The target is the protein listed as human histone H5, double-stranded RNA-specific adenosine deaminase, of which the sequence here may be a single domain.

Target sequence: GSHMASHPTYSEMIAAAIRAEGEGGGSSRQSIQAYIKSHYKVGHNKKEINRVLYSLLAAGVLKQTKGVPGSWALAK

Starting nanobody binder: DVQLVESGGGSVQAGGSLRLSCAASGKTFGLRMVGWFRQAPGKEREGVAAGDLRDGTTYYADSVKGRFTVSLDNAENTVYLQMNSLKPEDTALYYCAASRFPFSSTGSPELYVYWGQGTQVTVSS

Predicted structure:
Amino acid sequence: GSHMASHPTYSEMIAAAIRAEGEGGGSSRQSIQAYIKSHYKVGHNKKEINRVLYSLLAAGVLKQTKGVPGSWALAK
Amino acid sequence: DVQLVESGGGSVQAGGSLRLSCAASGKTFGLRMVGWFRQAPGKEREGVAAGDLRDGTTYYADSVKGRFTVSLDNAENTVYLQMNSLKPEDTALYYCAASRFPFSSTGSPELYVYWGQGTQVTVSS
Repeated sequence: GSHMASHPTYSEMIAAAIRAEGEGGGSSRQSIQAYIKSHYKVGHNKKEINRVLYSLLAAGVLKQTKGVPGSWALAK
Repeated sequence: DVQLVESGGGSVQAGGSLRLSCAASGKTFGLRMVGWFRQAPGKEREGVAAGDLRDGTTYYADSVKGRFTVSLDNAENTVYLQMNSLKPEDTALYYCAASRFPFSSTGSPELYVYWGQGTQVTVSS
């Protein structure tokens, strides 16, 4: 069940976006943003999405696909 | 830099209870979410319950709601899962996991950075 929040946390939404795109060598920040905008009630959040992407990268939750700059994938 | 150790697993008859513990050590500052996951043979790992260490909010999978309770002991760096009214379908390897990121659900496994080795729960009919 959902709480009073109108959307999941950014880490949750980013993971969902990457999973939905599936096997394809990663997701761009733009495709992640488009997915989030179309599936959740969030405002303009390019800076927040980018900030959380790099935080998740630093923590080892995400990786960038080798040879494809700005392509994001789940590390596992 | 964070180590999680589960204990309390075992065998029990249907309808019985077990209490699992997850002790955290190492660089525990900044941990936000602690979750319980389970994996039965041939099935995907699924979120069971989770707690937010910052504000105490708890989350549960629908299949365990009303039967399982998460409690948090920040002073002991320990999280508990009280499992009541156990069913054979609860048989699984139970894992404790932790993340430094907030969730508004049990979260998915890929969002959790730190994992315990698991403790087996077997519920016989």

All structures and outcomes described here are computed predictions, not measurements.

## Variant 1: F103L

Problem: Should F103L be considered a gain-of-binding variant of the starting design?

Solution: No, it is predicted to lose binding. F103, in the binder's CDR3 loop, rests against target E12. With the smaller leucine there, the binder cannot be placed reliably on the target, so there are no new contacts to explain the loss. The starting design stays.

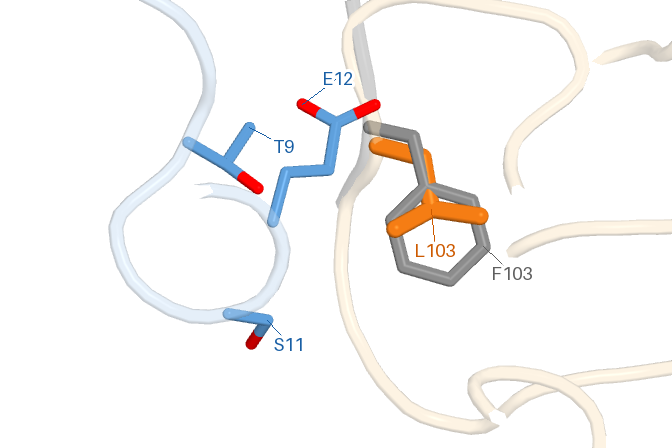
F103L is shown near target T9, S11 and E12, with the old side chain gray, the new one orange and target residues blue. Throughout, dashed lines are the polar contacts of just the one model drawn; only those that persist from model to model count as bonds in the text.

## Variant 2: S104R

Problem: Is predicted binding gained or reduced with S104R?

Solution: Gained. S104 in CDR3 hydrogen-bonds to target E12 through both its backbone and its side chain. Arginine keeps the backbone bond, lies against target T9 and hydrogen-bonds to the backbone of target H7 and P8. Its length probably lets it reach a target loop that serine cannot. S104R is carried forward.

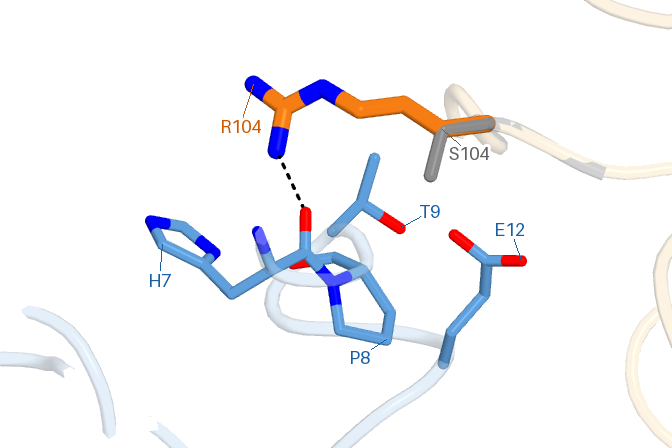
S104R is shown with target H7, P8, T9 and E12.

## Variant 3: R104N+S105R

Problem: Is R104N+S105R an improvement over the best design so far?

Solution: No, it is a large step backward in predicted binding. Beforehand, binder R104 reaches the target loop from H7 to T9, and binder S105 hydrogen-bonds to target E12. Afterward, no dependable complex emerges. Asparagine may be too short and arginine too bulky for their new positions, but their effects cannot be separated. Neither is kept.

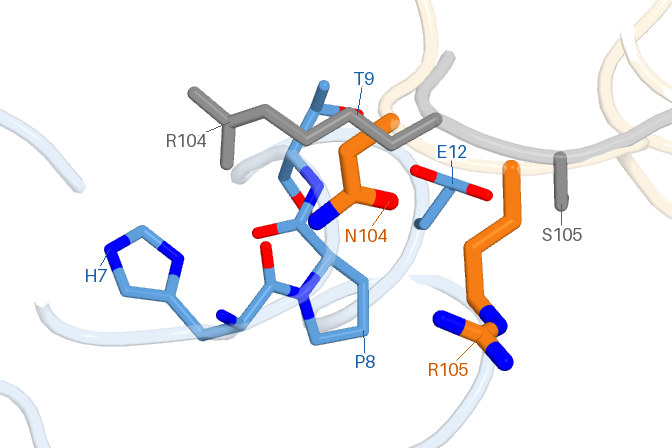
R104N+S105R is laid onto the earlier design's pose, beside target H7, P8, T9 and E12.

## Variant 4: R54K

Problem: Should R54K be considered a downgrade from the best design so far?

Solution: No, it is predicted to be essentially a lateral move. Position 54 lies in the binder's CDR2, where neither arginine nor lysine keeps a steady hold on the target. Exchanging one positive side chain for another there presumably leaves the interface alone. R54 stays.

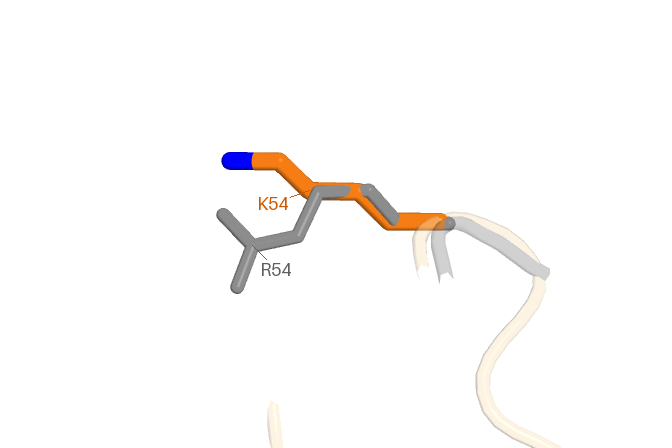
R54K is shown with no target residue near enough to be drawn.

## Variant 5: S108W

Problem: Does S108W count as a gain-of-binding variant?

Solution: Yes, it is predicted to gain binding. S108 in CDR3 hydrogen-bonds to target R19. Tryptophan gives up that bond and spreads over E12, A15, A16 and R19 on a target helix. The small alanines and the carbon stems of the charged residues plausibly make a good bed for a flat ring. Nearby, binder F103 gains contact with target S11, and binder S105 adds a backbone hydrogen bond to target E12. S108W is carried forward with S104R.

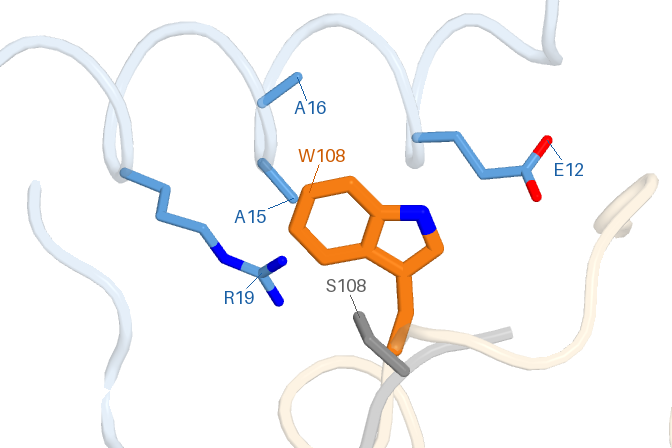
S108W is shown with target E12, A15, A16 and R19.

## Variant 6: V113A

Problem: Is binding gained or reduced with V113A?

Solution: Neither; predicted binding is about unchanged. V113 in CDR3 only grazes target A59 and V61, and the shorter alanine makes no lasting contact. So light a touch seems to contribute little. The best design so far keeps V113.

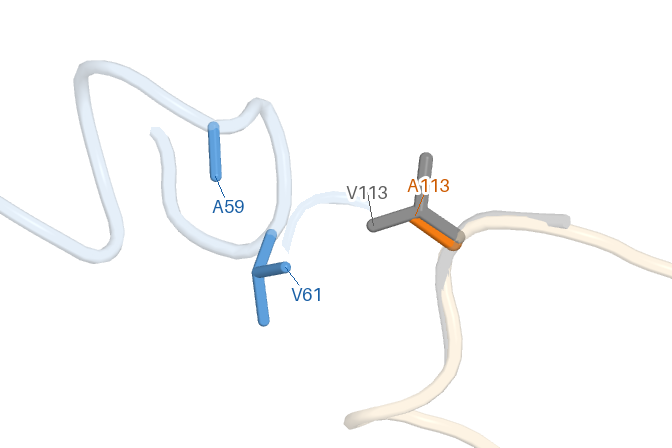
V113A is shown with target A59 and V61.

## Variant 7: R104S+W108G

Problem: Does R104S+W108G improve on the best design so far?

Solution: No, it is predicted to be a major step backward. Binder R104 touches target A5 and T9 and bonds to H7, P8 and E12, while binder W108 covers the target helix from E12 to R19. With serine and glycine, the binder's placement becomes uncertain. Losing the long reach and the broad ring together is the likely cause. R104 and W108 remain.

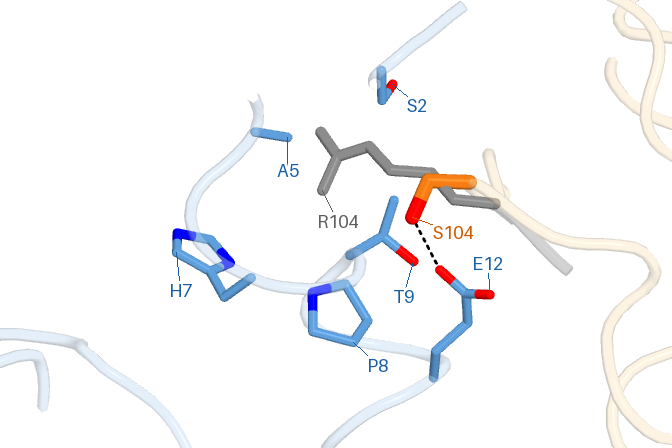
The R104S replacement is shown with target S2, A5, H7, P8, T9 and E12.

## Variant 8: L111S

Problem: We would like to know whether L111S is a downgrade from the best design so far.

Solution: Yes, a large predicted downgrade. L111 in CDR3 nestles against target S11, E12 and A15, and the serine variant yields no trustworthy bound arrangement. A small polar side chain probably cannot cover the helix surface as leucine does. L111 stays.

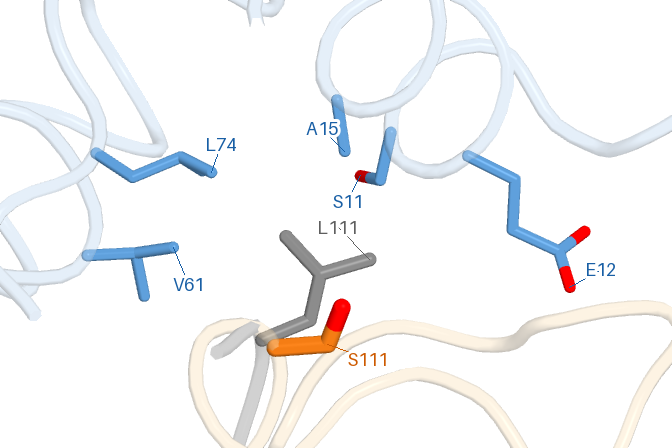
L111S is laid onto the earlier design's pose, among target S11, E12, A15, V61 and L74.

## Variant 9: F101L+F103R

Problem: Should F101L+F103R be considered a gain-of-binding variant?

Solution: No, predicted binding falls sharply. Binder F101 lies against S55, L56 and A59 on another target helix, and binder F103 against target S11 and E12. The variant's own contacts cannot be assigned with confidence. Shrinking one nonpolar side chain and putting a charge in place of the other could each do harm, and the blame cannot be divided. Both replacements are dropped.

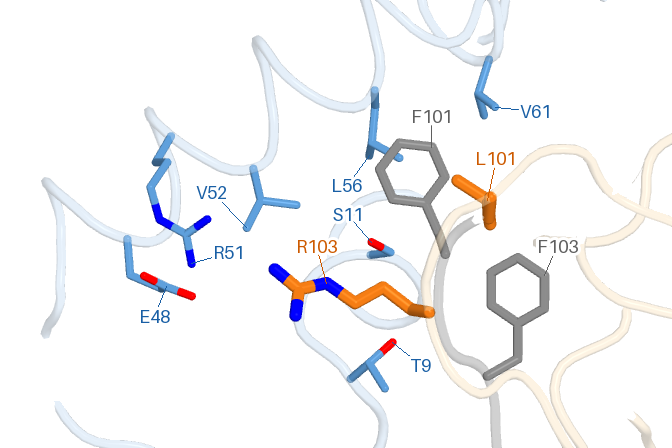
F101L+F103R is shown with target T9, S11, E48, R51, V52, L56 and V61.

## Variant 10: F29S

Problem: Does F29S raise or reduce binding?

Solution: Neither; binding is expected to stay about the same. Position 29 is in the binder's CDR1 and has no consistent contact with the target as either phenylalanine or serine. That is probably why so large a change in chemistry matters so little. F29 is retained.

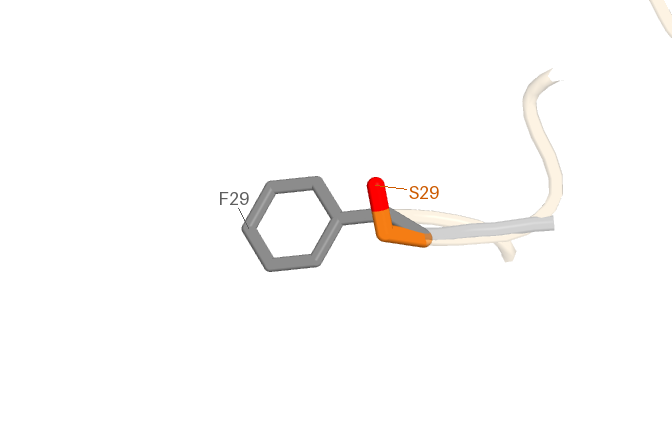
F29S is shown with no target residue within drawing range.

## Variant 11: S105T

Problem: Is S105T an improvement over the best design so far?

Solution: No, it is a step backward in predicted binding. Like the serine, binder T105 bonds to target E12 through backbone and side chain, and it also presses against that residue. Meanwhile, binder F103 loses touch with target S11. The extra methyl group may crowd a close fit, although the contacts do not settle the cause. S105 stays.

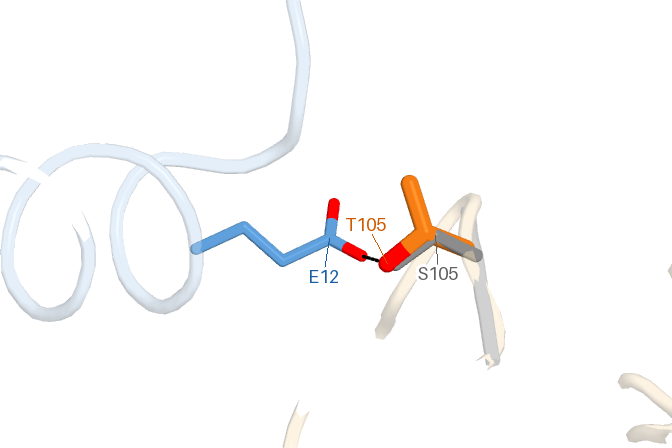
S105T is shown beside target E12.

## Variant 12: R104S+S105N

Problem: Should R104S+S105N be regarded as a downgrade from the best design so far?

Solution: Yes, the prediction is a severe downgrade. Binder R104 ties CDR3 to the backbone of target H7 and P8, and binder S105 grips target E12. With both replaced, no reliable binding geometry is found. As in variants 3 and 7, shortening R104 may contribute, but a second replacement again prevents a firm attribution. Neither is adopted.

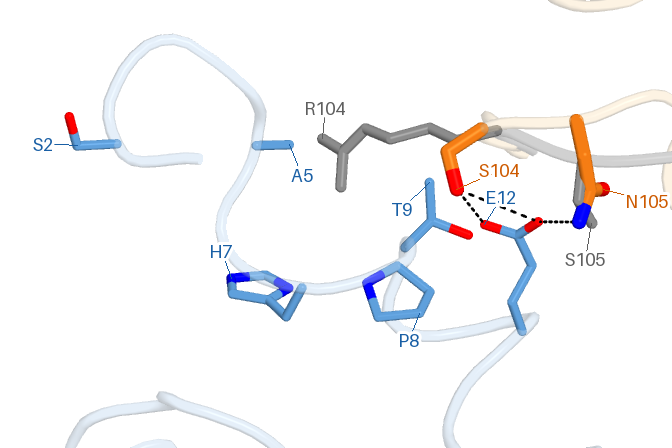
R104S+S105N is shown with target S2, A5, H7, P8, T9 and E12.

## Variant 13: F103L+V113A

Problem: Is F103L+V113A a gain-of-binding variant?

Solution: Yes, it is predicted to gain binding. Binder F103 meets target S11 and E12, whereas L103 meets only E12, and binder A113 gives up valine's faint contact with target A59 and V61. These contacts do not explain the gain.

V113A alone is neutral in this same design (variant 6), which suggests that leucine helps, at least alongside A113. Yet F103L sets back the starting design (variant 1), so its value appears to depend on the rest of the loop. Both replacements are carried forward.

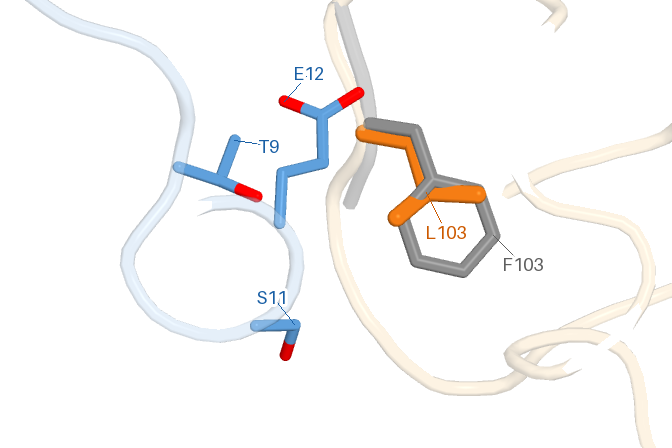
The F103L replacement is shown with target T9, S11 and E12.

## Variant 14: L111M

Problem: Is predicted binding gained or reduced with L111M?

Solution: Greatly reduced. Binder L111 sits against target S11, E12 and A15. Methionine keeps S11 and reaches target V61, but leaves E12 and A15. Taken with variant 8, this suggests that the site needs leucine's branched shape as well as its nonpolar character. L111 is retained.

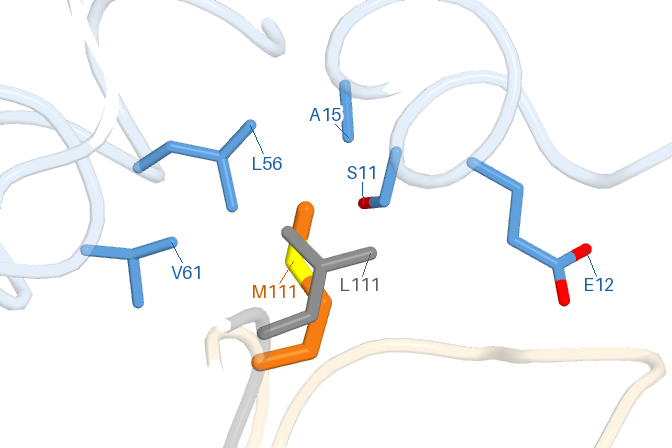
L111M is shown with target S11, E12, A15, L56 and V61.

## Variant 15: R54K

Problem: Does R54K improve on the best design so far, now that this also carries L103, W108 and A113?

Solution: No, predicted binding is on par. As in variant 4, neither side chain at this CDR2 position engages the target steadily, so the changes in CDR3 seem to give it no new role. R54 stays.

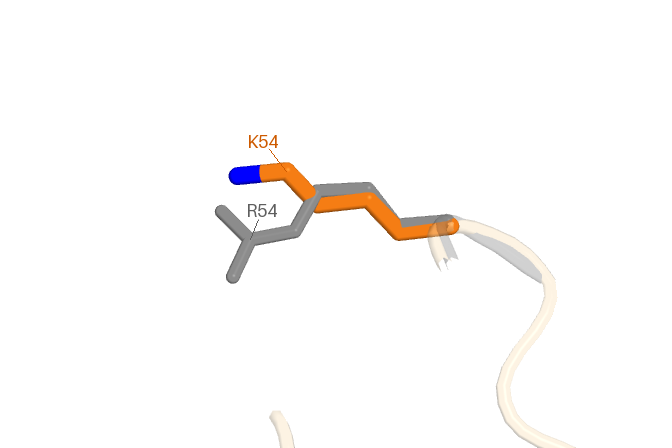
R54K is shown without target residues, none being close enough to draw.

## Variant 16: F101Y+L103G

Problem: We would like to know whether F101Y+L103G is a downgrade from the best design so far.

Solution: Yes, a steep downgrade in modelled binding. Binder F101 contacts target S55, L56 and A59, and binder L103 contacts target E12, but the variant has no convincing position on the target. Tyrosine's hydroxyl may suit that largely nonpolar patch poorly, while glycine removes a side chain and may loosen the loop. Either could be responsible, and neither is kept.

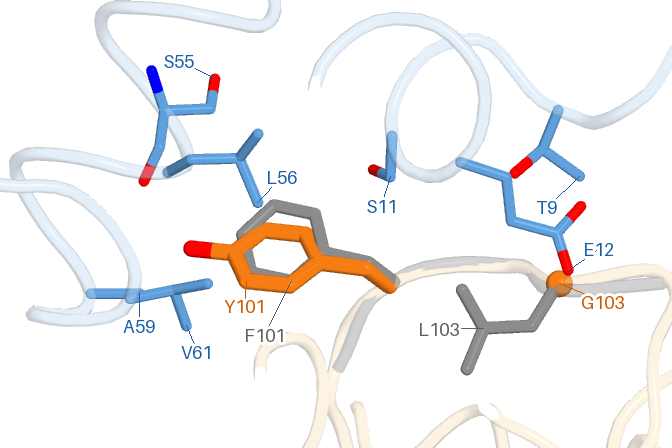
F101Y+L103G is laid onto the earlier design's pose, with target T9, S11, E12, S55, L56, A59 and V61.

## Variant 17: S105I

Problem: Should S105I be considered a gain-of-binding variant?

Solution: No, it is predicted to lose a great deal of binding. Binder I105 keeps the backbone hydrogen bond to target E12 and leans against that residue, but lacks the hydroxyl for serine's side-chain bond. Threonine, also branched but able to keep that bond, costs less in variant 11. Both small size and the hydroxyl therefore seem to matter. S105 stays.

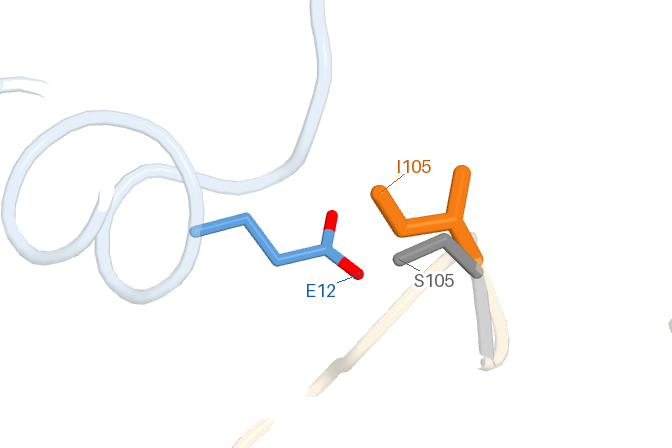
S105I is shown beside target E12.

## Variant 18: P102A+W108F

Problem: Is binding gained or reduced with P102A+W108F?

Solution: Neither; computed binding is about the same. In CDR3, A102 keeps proline's backbone hydrogen bond to target T9 but no longer rests against it. Binder F108 covers target E12, A15, A16 and R19, as tryptophan does. A smaller aromatic ring appears sufficient, though neither replacement is tested alone. The pair is not carried forward.

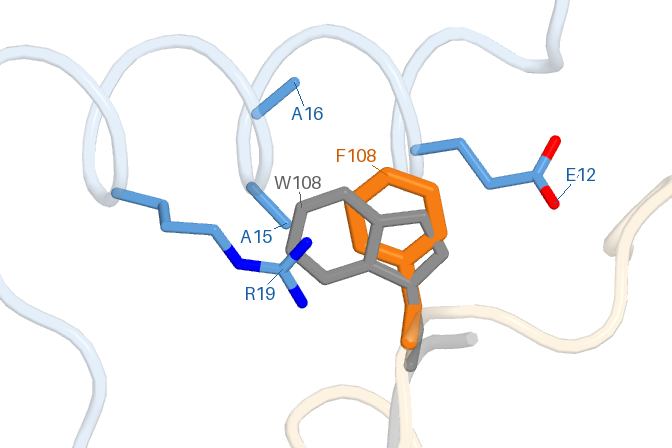
The W108F replacement is shown with target E12, A15, A16 and R19.

## The resulting design

The best design overall carries F103L+S104R+S108W+V113A. It is predicted to bind far better than the starting design, and its interface is modelled with confidence.

Final sequence: DVQLVESGGGSVQAGGSLRLSCAASGKTFGLRMVGWFRQAPGKEREGVAAGDLRDGTTYYADSVKGRFTVSLDNAENTVYLQMNSLKPEDTALYYCAASRFPLRSTGWPELYAYWGQGTQVTVSS

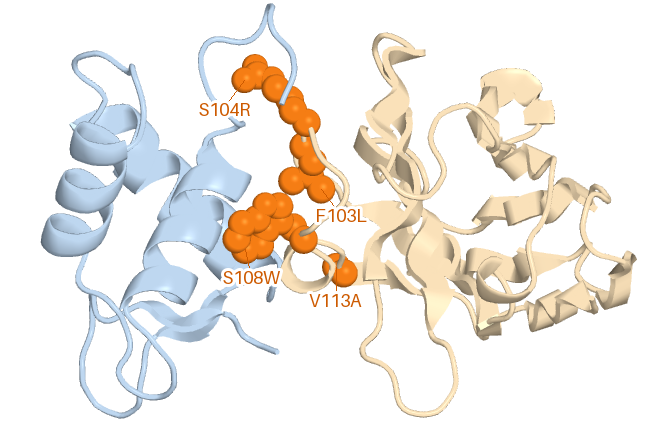
The whole final complex is shown with the target pale blue, the binder pale orange and the side chains that differ from the start as orange spheres.

## What this target wants from a binder

The predictions favor a CDR3 that covers the target helix from S11 to R19 and reaches the loop before it. On the binder, they favor arginine at 104 to bond to the backbone of target H7 and P8, serine at 105 to bond to target E12, an aromatic ring at 108 over target A15 and A16, and leucine at 111 against target S11, E12 and A15. Leucine at 103 is favored only in the company of R104, W108 and A113.

Binder F101 covers target S55, L56 and A59 and seems worth keeping, although it is only ever replaced as part of a pair. Binder P102 and G107 make backbone hydrogen bonds to target T9 and R19, respectively. Binder E110 forms a salt bridge with target R19 and touches L74, but like G107 it is never varied.

Replacements at binder positions 29 and 54, or at 113 alone, make little predicted difference. The predictions argue against branched or bulky side chains at 105, serine or methionine at 111, and paired replacements that remove F101 or R104.